# Editing an antibody Fv against a Sphingobacterium KTSC domain-containing protein

The target is a KTSC domain-containing protein from Sphingobacterium: MDFNRKFQHNVDGRTITFDVTYDPKTHFFTVLESGQQERYHLKFDMNTRIWRTEDGPKPQIAVEELATLVQKSFGHFM

The starting Fv, numbered sequentially along each chain: VH: QVQLVQSGAEVKKPGSSVKVSCKASGGSYTFVMFHWVRQAPGQGLEWIGRINYEDGTTNYNQKFKGRATITADKSTSTAYMELSSLRSEDTAVYYCAREDAFFWPGLEYWGQGTLVTVSS VL: QIQLTQSPSSLSASVGDRVTITCSASSSSRYLYWYQQKPGKAPKAWIYYASTLYSGVPSRFSGSGSGTDYTLTISSLQPEDFATYYCQQFYSLLYTFGGGTKVEIK

Computed backbone of the complex, before any changes:
């Protein structure tokens, strides 16, 4: 099972690469954006359906937009 | 293949309770919710509630709070919905549905339905 | 109180017609879904996040909208599209269904 995905998104004319790793034990996503030195966690609360980031820099796009890209990238995970 | 198989039709008297089962098979997902939805004859879909399969937490439509109880048994991969103090207006087909809340959001997998008839 | 209003409650149309069904929500949420249900059958998941088709859904179906107003469109109605369509919203921890739109083919 491949728990890593990379995808790109344009932000204000710049292309940002998102390197995302899912941890099935914690259900966290670890994200590294191109040009960043530190990773952050993206978490999903399935009860509330709220996505949030923590433990690192803020994402360069809205969290809701990041969540959509992550869901599409992992949508065929099985 | 994901499959949801529900218990058989039931005929109940007013004031009694019914417990409908929904056995899940196929697939193993980490973001699974089980929902119960009913449909009275000739009527639309009505959400009863759901259970988070991982942590056991529930949410209910306020209309059914106090009468509906949703549970799950992980050892048998079975979800249950119990409705108490039955009335004739509770006559409906009761569906279970599975939501893979992260990967395939929405109620993608449905059981075959269980007809519950409440008559005196 | 969260409410979803579907319009129309029923319609009749000919094969090949463009059909549009609307869903108005009392609250804004991107968690807006559509289901197809044929008589005697369980509903089928049809569209999620307002506009994304589930796998196997014909491309003649589309969804659109944001905020409180959403539509489901069938670009060229086919005989197999006879069904009742329900919108459904997740908002404030609640799952709410619209009243349904019955599509009848002449």
């Amino acid at each position: 099972m491949d728990f890593n995905r990379k995808f790109q998104h344009n932000v204000d004319g710049r292309t940002i690469t998102f390197d995302v790793t899912y941890d099935p034990k914690t259900h966290f996503f670890t994200v590294l954006e191109s040009g960043q030195q530190e990773r952050y966690h993206l978490k999903f609360d399935m009860n509330t359906r709220i996505w949030r980031t923590e433990d690192g820099p803020k994402p360069q796009i809205a969290v809701e937009e990041l969540a959509t890209l992550v869901q599409k990238s992992f949508g065929h995970f099985m | 293949q994901v499959q949801l198989v529900q218990s058989g039709a039931e005929v109940k008297k007013p004031g009694s309770s019914v417990k409908v089962s929904c056995k899940a098979s196929g697939g193993s997902y980490t973001f699974v919710m089980f929902h119960w939805v009913r449909q009275a004859p000739g009527q639309g879909l009505e959400w009863i509630g759901r259970i988070n399969y991982e942590d056991g937490t529930t949410n209910y439509n306020q209309k059914f709070k106090g009468r509906a109880t949703i549970t799950a048994d992980k050892s048998t991969s079975t979800a249950y919905m119990e409705l108490s103090s039955l009335r004739s207006e509770d006559t409906a087909v009761y569906y279970c549905a599975r939501e893979d809340a992260f990967f395939w959001p929405g109620l993608e997998y449905w059981g075959q339905g269980t007809l519950v008839t409440v008559s005196s | 109180q969260i409410q979803l209003t579907q319009s129309p409650s029923s319609l009749s149309a000919s094969v090949g017609d463009r059909v549009t069904i609307t869903c108005s929500a009392s609250s804004s949420s991107r968690y807006l879904y559509w289901y197809q249900q044929k008589p005697g059958k369980a509903p089928k998941a049809w569209i999620y996040y307002a506009s994304t088709l589930y796998s196997g859904v014909p491309s003649r179906f589309s969804g659109s909208g944001s905020g409180t107003d959403y539509t489901l469109t069938i670009s060229s109605l086919q005989p197999e599209d006879f069904a009742t369509y329900y919108c459904q919203q997740f908002y404030s921890l609640l799952y709410t269904f619209g009243g349904g739109t019955k599509v009848e083919i002449k």

Every structure and binding outcome described here comes from computational prediction rather than measurement.

## Proline in place of heavy Ala101

Heavy Ala101, in CDR-H3, rests against target Met46. Proline here is likely to benefit binding relative to the starting design, and this candidate becomes the running best. The ring reaches target Phe44 and Arg49 as well as Met46, suggesting that it fills space alanine leaves empty.

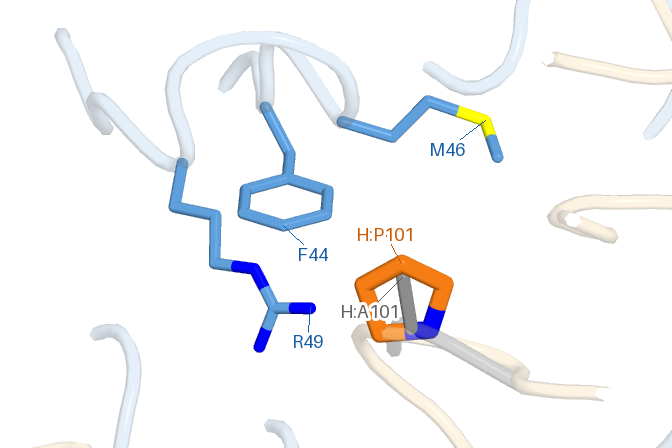
Proline (orange) in place of heavy Ala101 (gray), with target Phe44, Met46 and Arg49 (blue). Here and below, any dashes link polar atoms that lie close in one sampled model; the text counts only contacts that most of the models share.

## Arginine in place of heavy Phe102

Heavy Phe102 sits among target Phe29, Phe44 and Trp51, with a backbone hydrogen bond to Gln71. With arginine, predicted binding comes out far weaker than for the running best, so phenylalanine stays. No reliable pose emerges, but burying a charge among aromatic rings is probably costly.

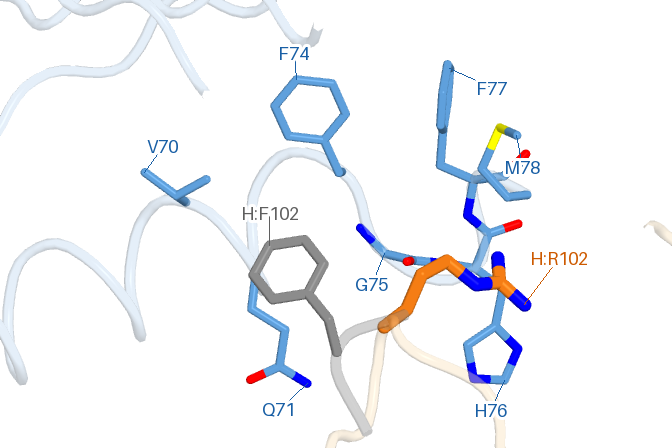
Arginine in place of heavy Phe102, overlaid on the earlier pose, with target Gln71, Phe74 and Phe77.

## Arginine in place of light Tyr31

In CDR-L1, light Tyr31 hydrogen-bonds to the backbone of target Arg49. If arginine is introduced, binding is expected to improve, and the edit is kept. A new salt bridge to target Glu64 apparently outweighs the nearby like charge of Arg49. Heavy Trp104 also gains contact with target Gly75.

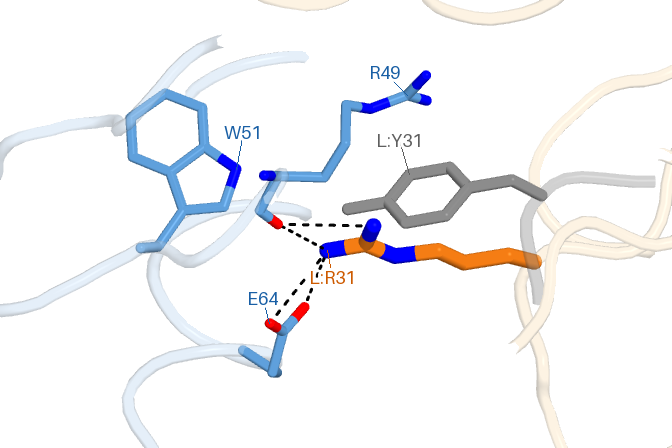
Arginine in place of light Tyr31, with target Arg49, Trp51 and Glu64.

## Isoleucine in place of heavy Met33

Heavy Met33, in CDR-H1, lies against target Met46. Isoleucine is likely to be highly detrimental to binding and is dropped. It still touches Met46, so the contacts do not explain the loss; a branched side chain may fit less well than flexible methionine.

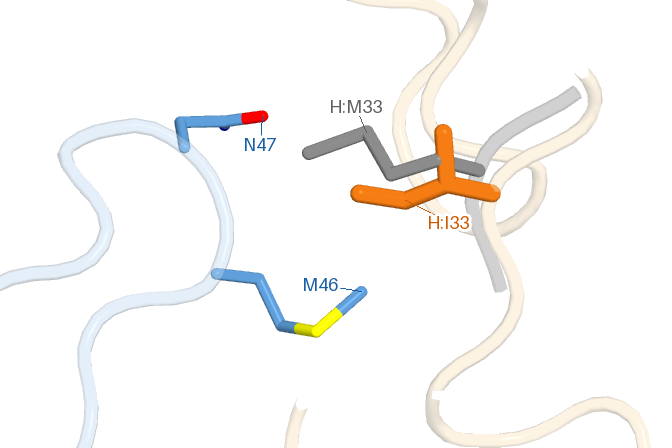
Isoleucine in place of heavy Met33, with target Met46 and Asn47.

## Serine in place of heavy Pro105, leucine in place of light Ser55

Heavy Pro105 grazes target Arg49 and Gln71, and light Ser55 grazes His76. With both edits, modelled binding comes out far weaker, and neither is kept. The new residues make no lasting target contact, the pose shifts, and heavy Pro101 loses its backbone hydrogen bond to target Gln71. Proline may brace CDR-H3, though the edits' effects cannot be separated.

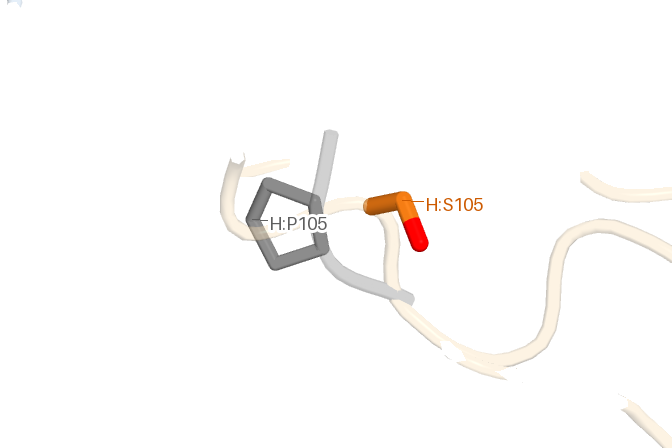
Serine in place of heavy Pro105, with the earlier binder overlaid on the new pose.

## Isoleucine in place of heavy Thr30, arginine in place of heavy Thr57, alanine in place of light Ser51

The threonines touch target His27 and Asn47 respectively, while the serine skims Lys72. If these edits are introduced, binding is predicted to weaken, so the running best stands. Both heavy positions keep their partners, but alanine has none, and heavy Phe103 loses target Tyr22. No single edit can be blamed.

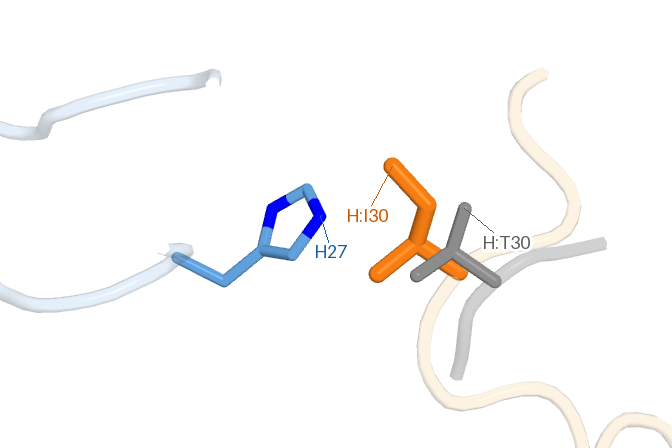
Isoleucine in place of heavy Thr30, with target His27.

## Leucine in place of heavy Phe102, asparagine in place of light Thr52

Heavy Phe102 now contacts target Tyr22, Phe29, Phe44 and Trp51; light Thr52, in CDR-L2, touches and hydrogen-bonds to target Lys72. The pair of edits is likely beneficial for binding, and both carry forward.

Leucine keeps all four aromatic partners, and asparagine keeps the hydrogen bond. Heavy Phe103 gains target Phe29 and Phe74, perhaps because a smaller neighbour lets it settle, although either edit could be responsible.

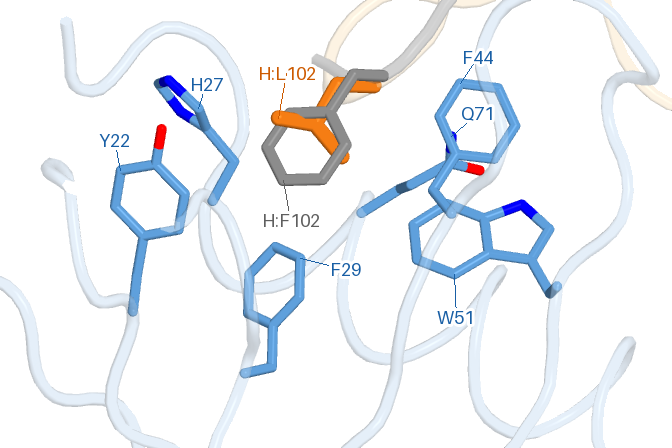
Leucine in place of heavy Phe102, with target Tyr22, Phe29, Phe44 and Trp51.

## Alanine, tryptophan and asparagine in place of heavy Thr30, Phe103 and Tyr109

Heavy Phe103 nestles among target Tyr22, Phe29, Phe74, Phe77 and Met78, whereas heavy Thr30 and Tyr109 only brush target His27 and His76. With these edits, predicted binding comes out weaker, and they are discarded. Tryptophan misses Phe77, the other two make no stable contact, and light Tyr49 loses target Thr68 and Gln71. Crowding by the larger ring is one possible cause.

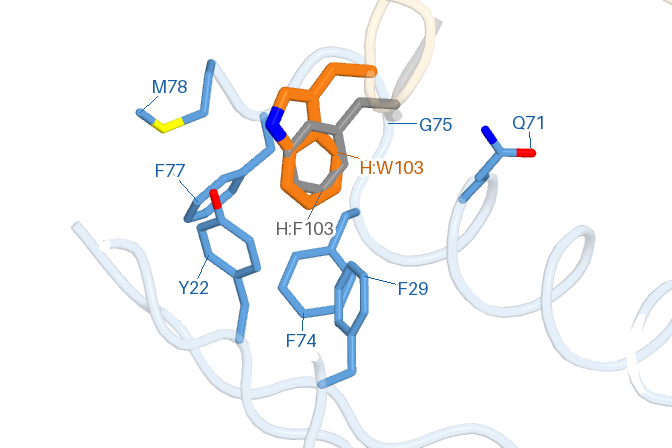
Tryptophan in place of heavy Phe103, with target Tyr22, Phe29, Phe74, Phe77 and Met78.

## Aspartate in place of light Asn52

Light Asn52 hydrogen-bonds to target Lys72. If aspartate is introduced, binding is expected to stay about the same, so asparagine remains. A salt bridge replaces the hydrogen bond, but the cost of stripping water from the charges may cancel its benefit.

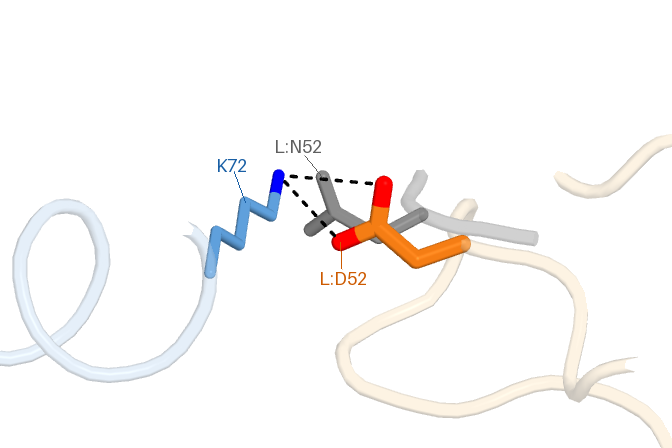
Aspartate in place of light Asn52, with target Lys72.

## Phenylalanine in place of heavy Leu102 and light Asn52, glycine in place of light Leu93

Heavy Leu102 occupies the aromatic pocket, light Asn52 bonds to target Lys72, and light Leu93, in CDR-L3, touches target Thr48. The combination is likely very detrimental to binding and is set aside. The heavy phenylalanine still fills the pocket, but heavy Phe103 loses target Phe29 and Phe74, again suggesting crowding. The light phenylalanine meets target Thr68 and Lys72 without a hydrogen bond, and glycine gives up Thr48. Each loss may contribute.

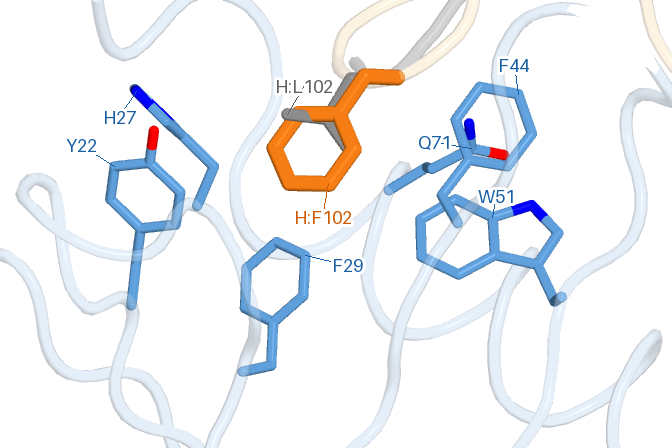
Phenylalanine in place of heavy Leu102, with target Tyr22, His27, Phe29, Phe44 and Trp51.

## Glutamine, phenylalanine and serine in place of heavy Met33, Trp104 and Pro105

The methionine touches target Met46, the tryptophan hydrogen-bonds to His76 and the Gly75 backbone, and the proline grazes Gln71. With these edits, computed binding comes out far weaker, and none is retained. The pose is too uncertain to interpret, though heavy positions 33 and 105 also change in earlier candidates that fare badly.

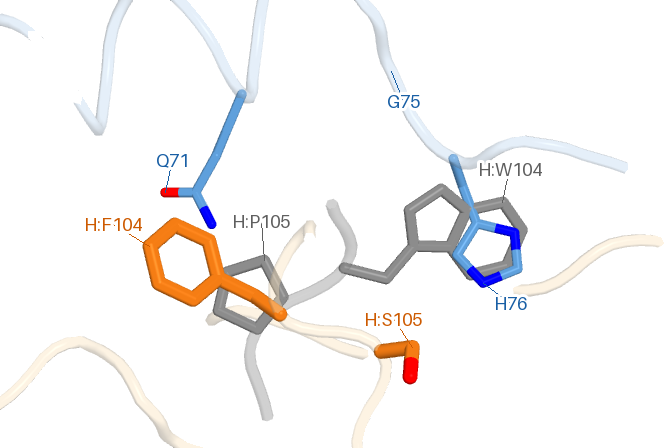
Phenylalanine and serine in place of heavy Trp104 and Pro105, with target Gln71, Gly75 and His76.

## Tyrosine in place of heavy Thr57, aspartate in place of light Asn52

Heavy Thr57, in CDR-H2, just reaches target Asn47, and light Asn52 bonds to target Lys72. If both are replaced, binding is predicted to change little, leaving the running best in place. Tyrosine lies against Asn47 and aspartate again pairs with Lys72, so both positions seem tolerant of these changes.

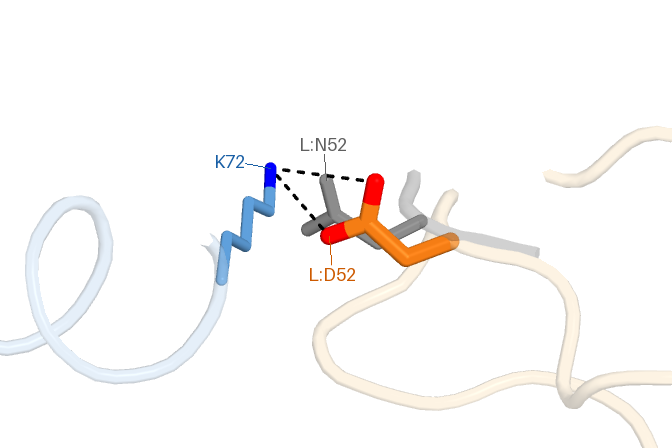
Aspartate in place of light Asn52, shown with target Lys72.

## Serine in place of light Tyr49

Light Tyr49, in CDR-L2, leans on target Thr68 and hydrogen-bonds to Gln71. Serine is likely detrimental to binding and is not adopted. It holds neither contact, presumably because its hydroxyl cannot reach as far as tyrosine's.

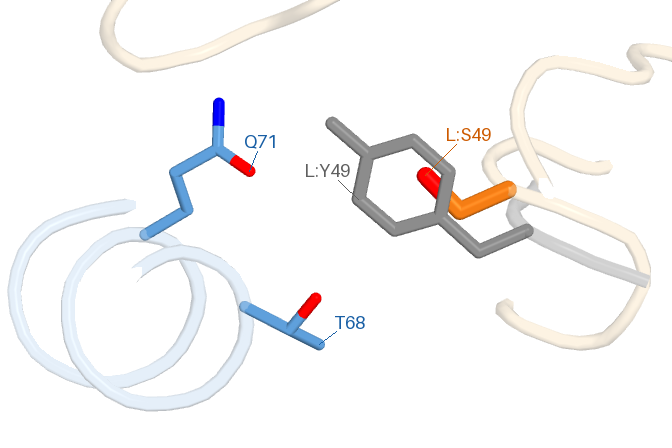
Serine in place of light Tyr49, with target Thr68 and Gln71.

## Threonine in place of heavy Arg50, glutamine in place of heavy Trp104, aspartate in place of light Ser92

Heavy Arg50 skims target Asn47, heavy Trp104 touches and hydrogen-bonds to target Gly75 and His76, and light Ser92 has no regular partner. With these edits, predicted binding comes out stronger, and all three join the running best.

Glutamine only rests against His76, and the other two make no lasting contact. However, heavy Pro105 gains target Gln71 and heavy Glu108 gains His76. CDR-H3 may seat better, but the credit cannot be divided among the edits.

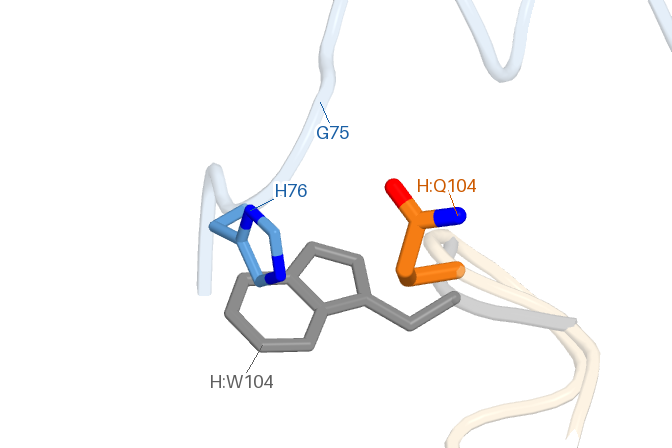
Glutamine in place of heavy Trp104, with target Gly75 and His76.

## Aspartate in place of heavy Glu99, methionine in place of heavy Pro101, glutamine in place of light Arg31

Heavy Glu99 and light Arg31 form salt bridges with target Arg49 and Glu64 respectively, and heavy Pro101 touches target Phe44, Met46 and Arg49. If all three are replaced, binding is expected to weaken greatly, so the edits are dropped. Aspartate and methionine preserve their positions' contacts, while glutamine bonds to Arg49 but forfeits the Glu64 bridge. That loss may matter, as may a lost hydrogen bond between heavy Asp55 and target Asn47.

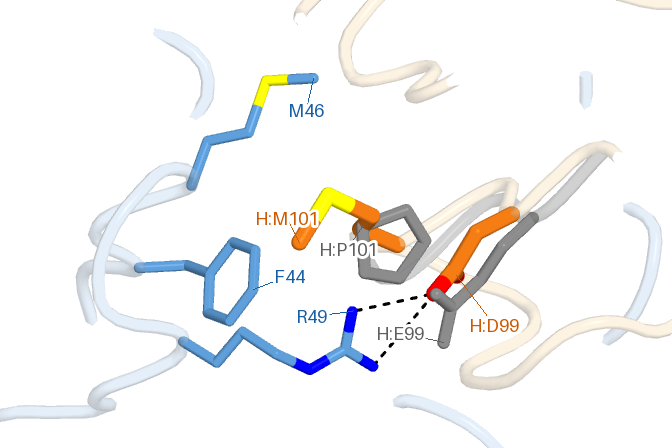
Methionine and aspartate in place of heavy Pro101 and Glu99, with target Phe44, Met46 and Arg49.

## Serine in place of light Tyr49, revisited

In the updated running best, light Tyr49 still engages target Thr68 and Gln71. Serine is again likely to impair binding, and tyrosine stays. Both contacts vanish as before, supporting the inference that this position needs reach.

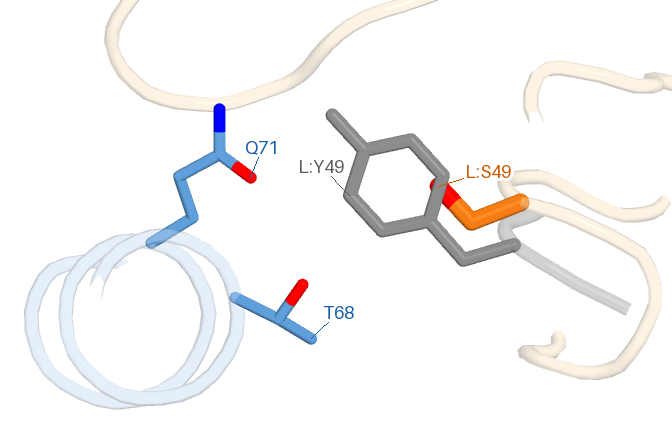
Serine in place of light Tyr49, shown with target Thr68 and Gln71.

## Aspartate in place of heavy Pro101

Heavy Pro101 fits against target Phe44, Met46 and Arg49. With aspartate, modelled binding comes out far weaker, so proline is retained. Aspartate forms a salt bridge with Arg49 but loses Met46, and heavy Asn52, Asp55 and Thr57 lose contacts with target Asn47. Nonpolar packing appears worth more here than a charge pair.

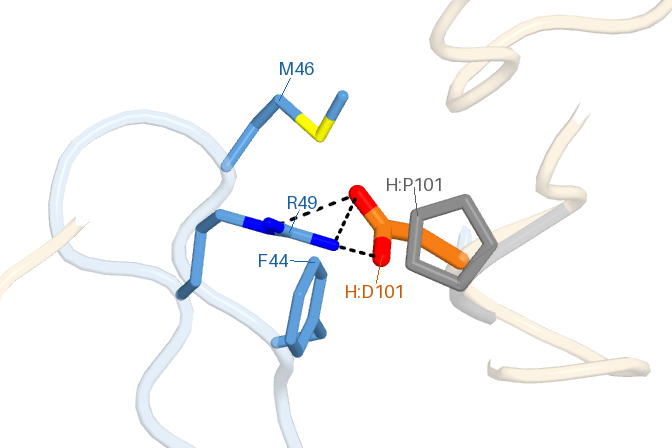
Aspartate in place of heavy Pro101, with target Phe44, Met46 and Arg49.

## Isoleucine in place of heavy Thr57

Heavy Thr57 now touches and hydrogen-bonds to target Asn47. If isoleucine is introduced, predicted binding stays about the same, and threonine remains. Isoleucine keeps the contact without the hydrogen bond, suggesting that the hydroxyl is dispensable.

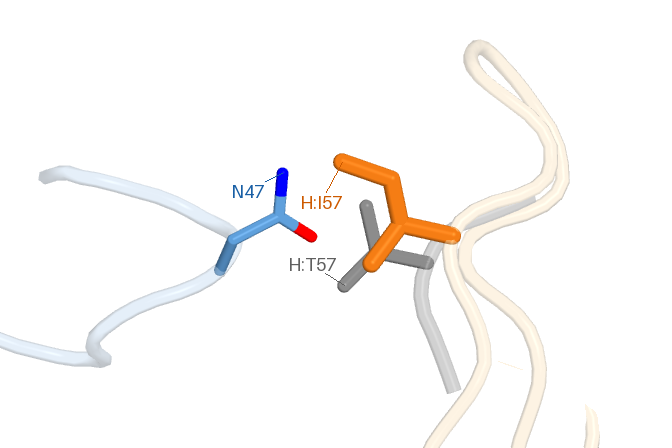
Isoleucine in place of heavy Thr57, with target Asn47.

## What the predictions favor

The best design overall is: VH: QVQLVQSGAEVKKPGSSVKVSCKASGGSYTFVMFHWVRQAPGQGLEWIGTINYEDGTTNYNQKFKGRATITADKSTSTAYMELSSLRSEDTAVYYCAREDPLFQPGLEYWGQGTLVTVSS VL: QIQLTQSPSSLSASVGDRVTITCSASSSSRRLYWYQQKPGKAPKAWIYYASNLYSGVPSRFSGSGSGTDYTLTISSLQPEDFATYYCQQFYDLLYTFGGGTKVEIK

It carries heavy Thr50, Pro101, Leu102 and Gln104 with light Arg31, Asn52 and Asp92. Its interface is confidently modelled, and its predicted binding is far better than the starting design's.

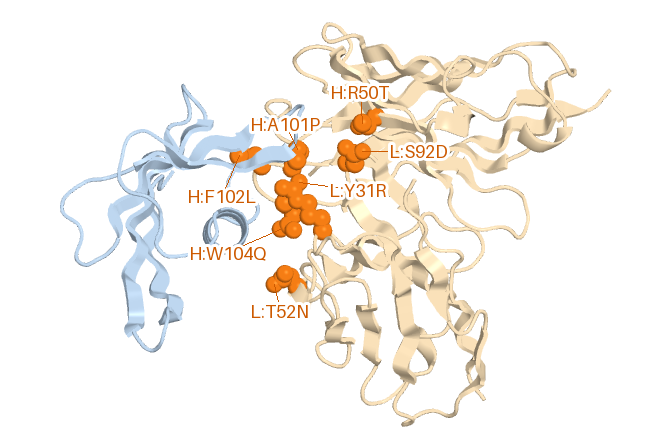
The final complex, with the target pale blue, the binder pale orange and the changed side chains as orange spheres.

The predictions favor a nonpolar CDR-H3 core: proline at heavy 101 against target Phe44 and Met46, leucine at heavy 102 in the aromatic pocket, and phenylalanine at heavy 103 reaching target Phe74 and Phe77. Around it, they favor methionine at heavy 33, arginine at light 31 facing target Glu64, and tyrosine at light 49 spanning target Thr68 and Gln71. The best design also keeps heavy Glu99 paired with target Arg49 and a small polar residue at light 52 beside target Lys72.

They disfavor aspartate at heavy 101, arginine at heavy 102, isoleucine at heavy 33 and serine at light 49. Enlarging heavy Phe103 or replacing heavy Pro105 also looks risky, though that evidence comes only from combined edits. An added salt bridge does not reliably improve predicted binding, and is best avoided where it displaces nonpolar packing.